Nanobody design against a bacterial DUF1801 domain-containing protein

The nanobody covers a patch of strands and loops on a bacterial DUF1801 domain-containing protein, where tyrosines lie among lysines and small polar residues. Every structure and binding effect described here is predicted by computation, and none is measured.

Target sequence: MSDIKEKFSSVDDYIRSFPEDVQEILEQLRQIIKATVPEAEEVISYNMPTYKLNGQLVYFAGWKKHIALYAAGSAAKLYADELVPYLQDKGTLQFPLNQPMPFDLIRRIVLYRAQENLDTQSSKTV

Starting nanobody: DVQLVESGGGSVQAGGSLRLSCAASGRTSSILTMAWFRQAPGKEREFVVAIMRPGGPTSYADSVKGRFTISVDNAKDTVYLQMNSLKPEDTAVYYCAAASGLIDDISDVDYWGLGTQVTVSS

Predicted complex (target, then binder):
Amino acid sequence: MSDIKEKFSSVDDYIRSFPEDVQEILEQLRQIIKATVPEAEEVISYNMPTYKLNGQLVYFAGWKKHIALYAAGSAAKLYADELVPYLQDKGTLQFPLNQPMPFDLIRRIVLYRAQENLDTQSSKTV
Amino acid sequence: DVQLVESGGGSVQAGGSLRLSCAASGRTSSILTMAWFRQAPGKEREFVVAIMRPGGPTSYADSVKGRFTISVDNAKDTVYLQMNSLKPEDTAVYYCAAASGLIDDISDVDYWGLGTQVTVSS
Repeated sequence: MSDIKEKFSSVDDYIRSFPEDVQEILEQLRQIIKATVPEAEEVISYNMPTYKLNGQLVYFAGWKKHIALYAAGSAAKLYADELVPYLQDKGTLQFPLNQPMPFDLIRRIVLYRAQENLDTQSSKTV
Repeated sequence: DVQLVESGGGSVQAGGSLRLSCAASGRTSSILTMAWFRQAPGKEREFVVAIMRPGGPTSYADSVKGRFTISVDNAKDTVYLQMNSLKPEDTAVYYCAAASGLIDDISDVDYWGLGTQVTVSS
């Protein structure tokens, strides 16, 4: 059996595997997450960019026709009206590549998830 | 509302192979991830492997990479674990797990199976 390594060892390598116009979108998404939650750990898991802050924060992936965002569960309930166009059957958010990316909405989702994780940590220490 | 039933456990000698199955039933349409965990006597339950439906990507624990392969049959809501080159250290109860999100550790799991015993003798 061949060595079962993840195809990408870094988020940089992951992003570079896409066409240049998609690379720009993915890098903007990466930078929004890093600016919103600078303390988050950035790794590769499930062969996709993964961010952790006291547990799962978010994952994102590029697909043929869309960008997917995972681990947005609780934020999806709160922002349901704004998220209806993007929400899929399994709780995944999909953002079509042929439409403007709603980066402000994504930033708010990431911020909410970060506050939720930190509030859980604060509750345990208080 | 989701039930997971494992099968395929048993005893083999080191170097042997086993194939585990886990059939999901109930409200399975919301399940994004299916996974296997294992628990050896006196140890904590540990992550083995997971797969996003409908058939990738996957995440493997380092201790099983190259030896274990996960696959999914979405029409049957069933996940399989092909275990090759088994070692005595692989002896454990293997638990099927499922969640509506991604699974990295035990706290991410929404549903558990009852487990199936795998015994690898030297």

Numbering runs sequentially along each chain, without an antibody scheme. Mutations are always in the nanobody, whose binding loops are CDR1, CDR2 and CDR3. Each mutant is made from and compared with the current lead, initially the starting design.

1. What does L102Y in CDR3 do? Prediction: The mutant is expected to be a weaker binder. Leu102 packs against target Tyr46, Tyr59 and Tyr70, with a backbone hydrogen bond to Gln56. Tyrosine yields no reliable pose, perhaps because its rigid ring fits poorly among those aromatics.

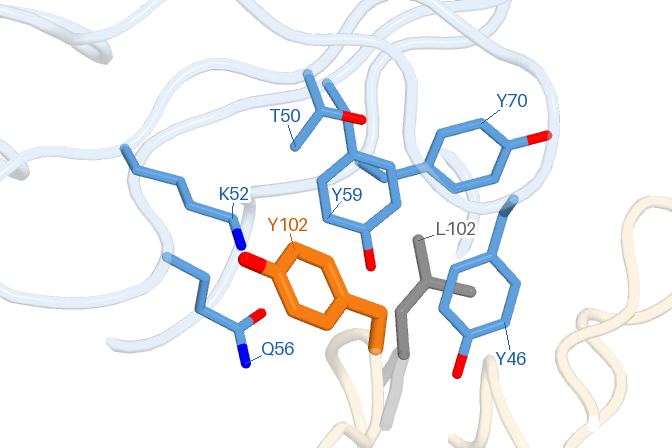
L102Y near target Tyr46, Tyr59 and Tyr70, with the old side chain gray, the new one orange and target residues blue. Dashes in these pictures mark polar contacts in a single prediction; the text goes by what most predictions agree on, which may be fewer bonds.

2. How does D104I in CDR3 fare? Prediction: Predicted binding is weaker. Asp104 hydrogen-bonds to target Ser45 and Tyr59 and forms a salt bridge with Lys52. An isoleucine side chain can do neither, which may explain why its pose is uncertain.

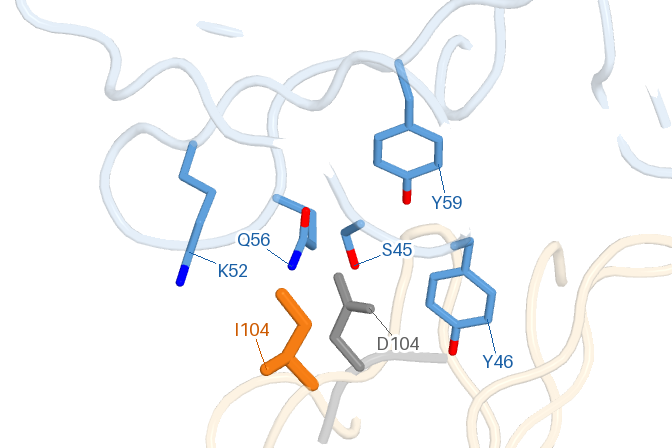
D104I beside target Ser45, Lys52 and Tyr59.

3. What follows from L32K in CDR1 with L102W in CDR3? Prediction: The modelled interface deteriorates sharply. Leu32 only grazes target Tyr70, Lys90 and Thr92, while Leu102 rests against the tyrosines. No dependable pose remains. Charge near Lys90 or bulk at 102 could be responsible.

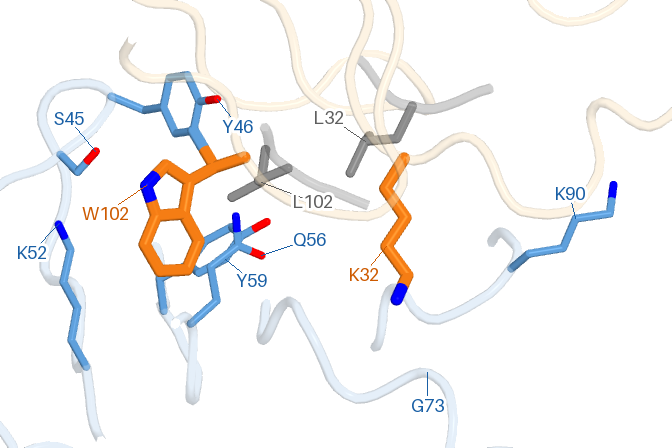
L32K and L102W with target Tyr46, Tyr59 and Lys90.

4. What is the effect of T33Y in CDR1? Prediction: This is a much poorer predicted binder. Thr33 just brushes target Tyr46, and the mutant cannot be placed with confidence. There may be no room for a ring here.

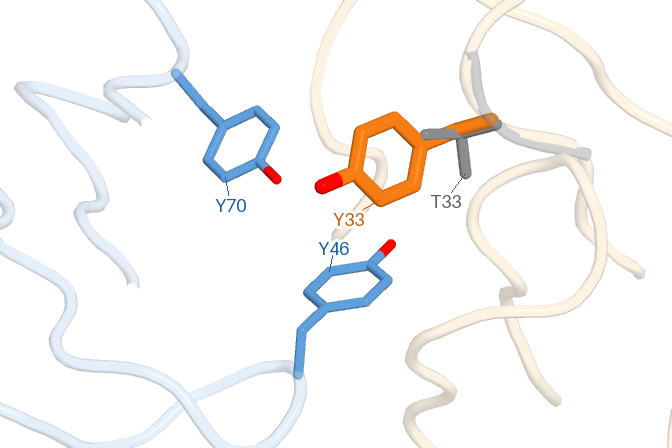
T33Y, laid onto the earlier design's pose, near target Tyr46 and Tyr70.

5. What happens with T58P in CDR2? Prediction: It is predicted to bind worse. Thr58 has only marginal contact with target Tyr46, yet proline leaves the pose unresolved. Its constrained backbone may distort the neighboring nanobody residues that pack on Tyr46.

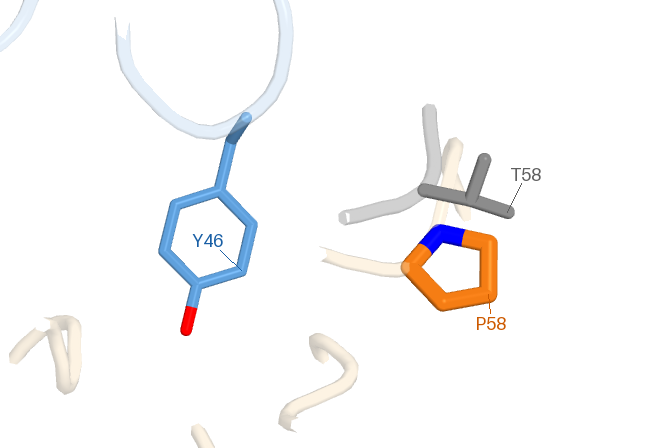
T58P beside target Tyr46.

6. How does L102M in CDR3 fare? Prediction: The modelled interface improves. Methionine keeps leucine's packing on target Tyr46, Tyr59 and Tyr70 and the backbone bond to Gln56. With the partners unchanged, a plausible reason is that a flexible, unbranched hydrophobic chain settles better among the rings. This mutant becomes the current lead.

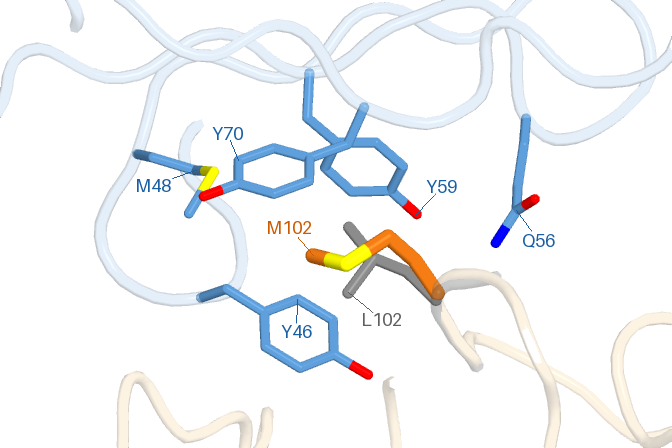
L102M among target Tyr46, Tyr59 and Tyr70.

7. What does S30H in CDR1 do? Prediction: Predicted binding is about the same. Ser30 skims target Lys90, and histidine skims Asp89 instead. Nanobody Asp108 gains a hydrogen bond to target Gln56 without evident benefit, and the current lead stays.

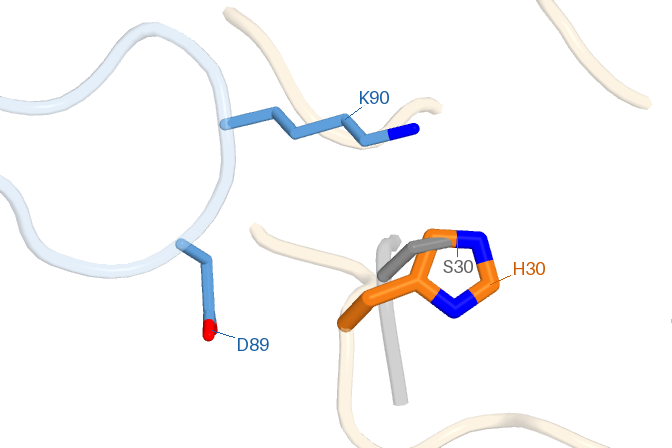
S30H near target Asp89 and Lys90.

8. What comes of L32Y in CDR1 with M52L in CDR2? Prediction: The pair is predicted to bind worse. Where Leu32 lightly touches target Tyr70 and Thr92, tyrosine packs on Tyr70 and Lys90 and hydrogen-bonds to Thr92. Leu52 keeps methionine's packing on target Tyr46 and Tyr70. The pose shifts, possibly offsetting the new contacts, but neither mutation is tested alone.

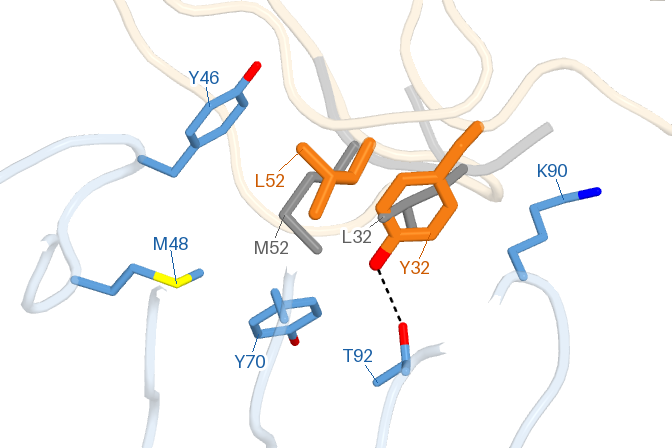
L32Y and M52L with target Tyr46, Tyr70, Lys90 and Thr92.

9. What is the effect of S59Y in CDR2? Prediction: A weaker binder is expected. Ser59 packs on target Tyr46, and tyrosine reaches Ser45 as well. However, nanobody Met52 loses its contact with Tyr46, suggesting that the larger side chain disturbs the fit around that ring.

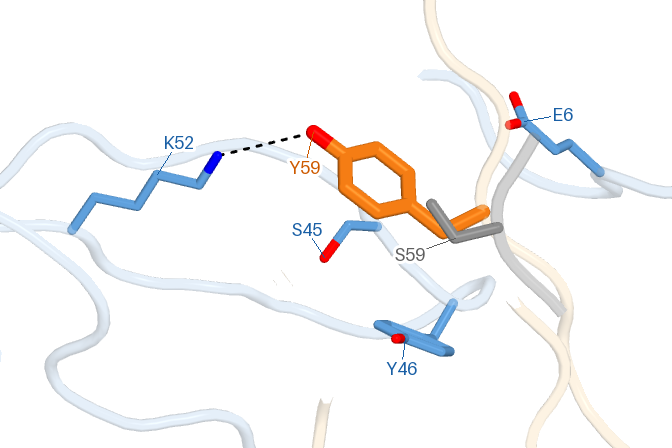
S59Y beside target Ser45 and Tyr46.

10. What follows from S30R in CDR1 with M52L in CDR2? Prediction: Predicted binding is stronger. Arg30 brushes target Asp89 as well as serine's neighbor Lys90, and Leu52 retains the packing on Tyr46 and Tyr70. Nanobody Leu32 now packs on target Thr92, and nanobody Arg53 on Lys90, despite their like charges. The credit cannot be divided, though the result suggests L32Y was the liability in mutant 8. Both mutations enter the current lead.

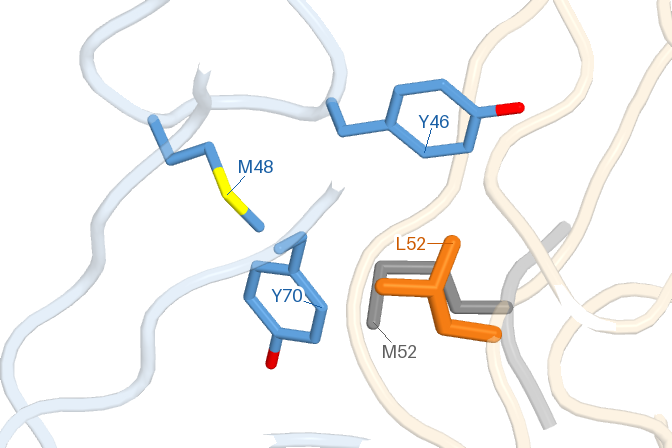
M52L with target Tyr46, Met48 and Tyr70.

11. How does P57V in CDR2 fare? Prediction: The modelled interface deteriorates. Pro57 lies against target Tyr46, Met48 and Trp63, whereas valine reaches only Tyr46. Nanobody Leu32 also loses target Thr92, and Asp104 its hydrogen bond to Gln56. Proline's compact ring probably both fits this hydrophobic spot and steadies the loop.

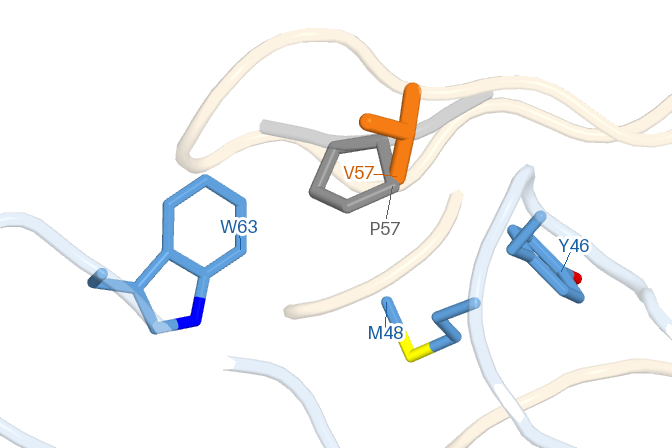
P57V near target Tyr46, Met48 and Trp63.

12. What does L52I in CDR2 do? Prediction: Expected binding hardly changes. Both isomers pack on target Tyr46 and Tyr70, so hydrophobic character seems to matter more than branching. Nanobody Leu32 loses its packing on Tyr70 and Thr92 at little apparent cost. Leucine is kept.

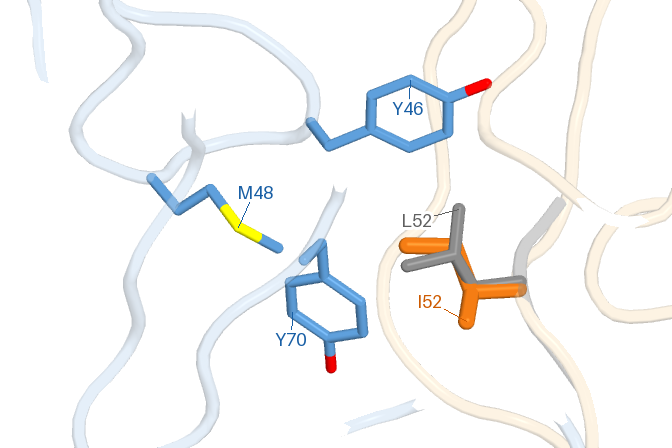
L52I with target Tyr46 and Tyr70.

13. What happens with M102R in CDR3? Prediction: The mutant is predicted to bind far worse. Methionine's contacts with the target tyrosines and Gln56 give way to an uncertain pose. Arginine is flexible too, but its large charged tip probably suits a site for nonpolar packing poorly.

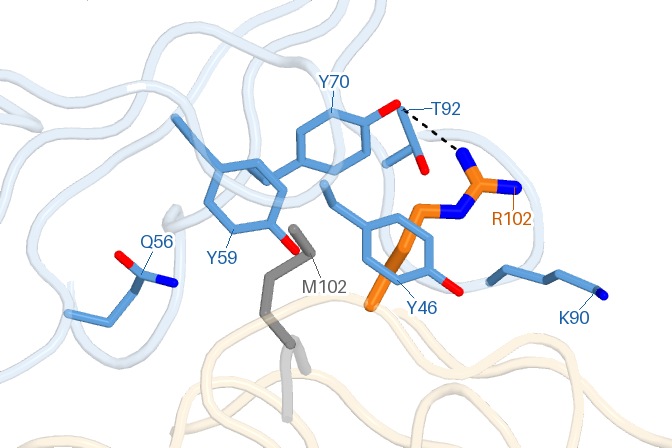
M102R among target Tyr46, Tyr59 and Tyr70.

14. What comes of T28R in CDR1 with L52S in CDR2? Prediction: Predicted binding is much weaker. Thr28 makes no consistent target contact, Leu52 packs on target Tyr46 and Tyr70, and the mutant has no trustworthy pose. Losing hydrophobic bulk at 52 is the likelier cause, although T28R cannot be excluded.

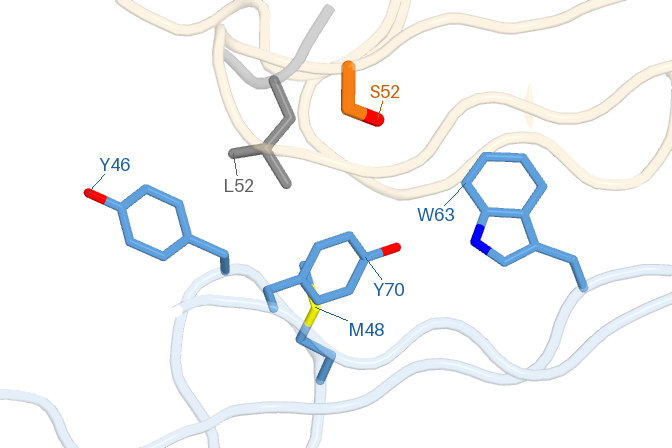
L52S near target Tyr46 and Tyr70.

15. What is the effect of D104E in CDR3? Prediction: This is a better predicted binder. In the current lead, Asp104 hydrogen-bonds to target Gln56 and Tyr59. Glutamate bonds to Ser45 and Tyr59 and packs on Gln56 and Tyr59, while nanobody Leu32 loses its packing on Tyr70. The extra methylene seems to add reach and contact surface while preserving the carboxylate. The mutation is carried forward.

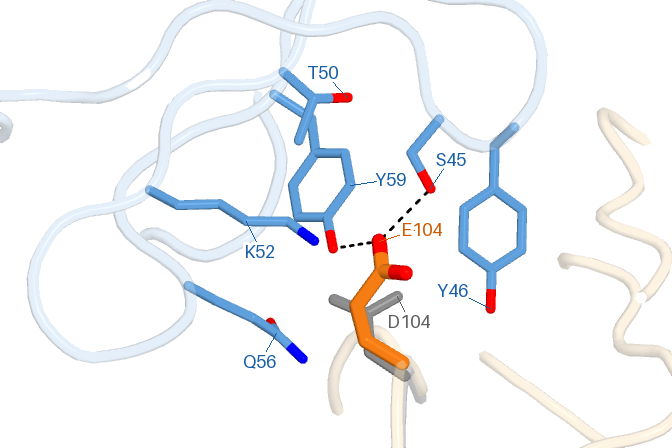
D104E with target Ser45, Gln56 and Tyr59.

16. How does I31T in CDR1 fare? Prediction: The modelled interface deteriorates markedly. Either residue only grazes target Lys90, but nanobody Arg53 moves away from that lysine and loses its packing there. Ile31 may support the loops, though the contacts do not explain so large an effect.

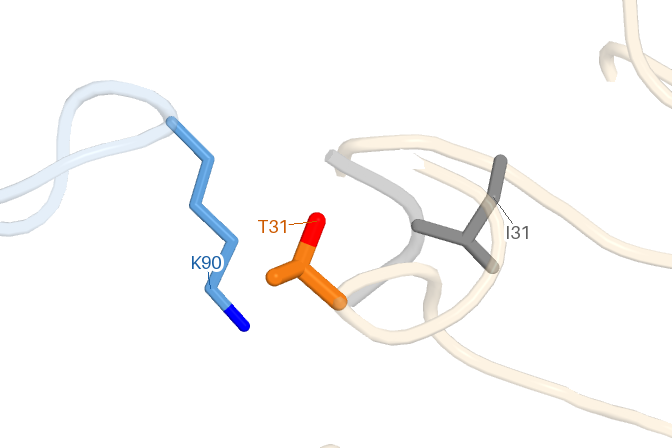
I31T near target Lys90, with the old binder laid onto the new pose.

17. What does D108F in CDR3 do? Prediction: A far weaker binder is expected. Asp108 hydrogen-bonds to target Gln56, whereas phenylalanine only packs against it, and nanobody Glu104 loses its own packing on Gln56. This amide appears to favor a polar partner.

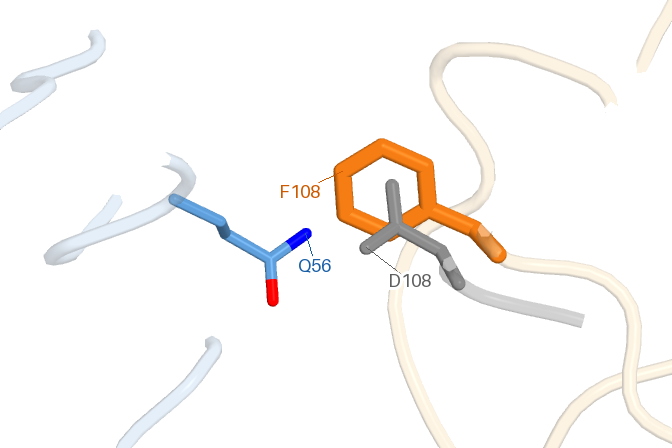
D108F beside target Gln56.

The best design overall is mutant 15, carrying S30R, M52L, L102M and D104E. It is predicted to bind far better than the starting nanobody, and its interface is modelled with confidence.

Final nanobody: DVQLVESGGGSVQAGGSLRLSCAASGRTSRILTMAWFRQAPGKEREFVVAILRPGGPTSYADSVKGRFTISVDNAKDTVYLQMNSLKPEDTAVYYCAAASGMIEDISDVDYWGLGTQVTVSS

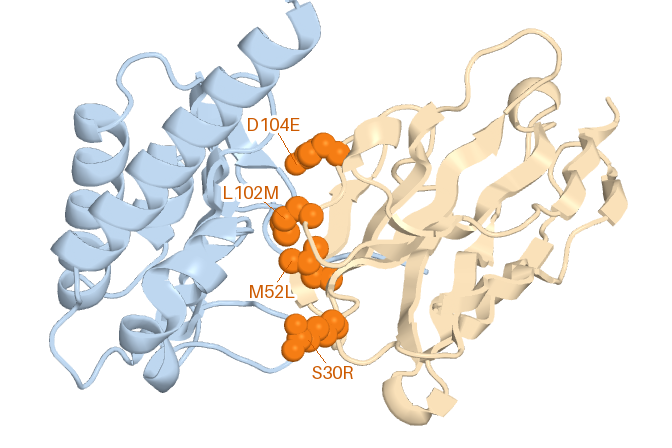
The final complex, with the target pale blue, the nanobody pale orange and side chains that differ from the start as orange spheres.

The predictions favor close packing around target Tyr46, Tyr59 and Tyr70, bordered by hydrogen bonds. In CDR3, they favor methionine at 102 against those rings, glutamate at 104 bonding to target Ser45 and Tyr59, and aspartate at 108 bonding to Gln56. The backbones of nanobody residues 102 and 103 bond to target Gln56 and Tyr46, respectively. In CDR2, they favor an aliphatic side chain such as leucine or isoleucine at 52, proline at 57 against target Met48 and Trp63, and small Ser59 beside Tyr46. In CDR1, Ile31 is worth keeping, while Arg30 is supported only together with M52L.

The predictions disfavor aromatic or charged residues at 102, nonpolar replacements at 104 and 108, tyrosine at 33 or 59, and proline at 58. Lysine or tyrosine at 32 and serine at 52 are suspect, though tested only alongside other mutations.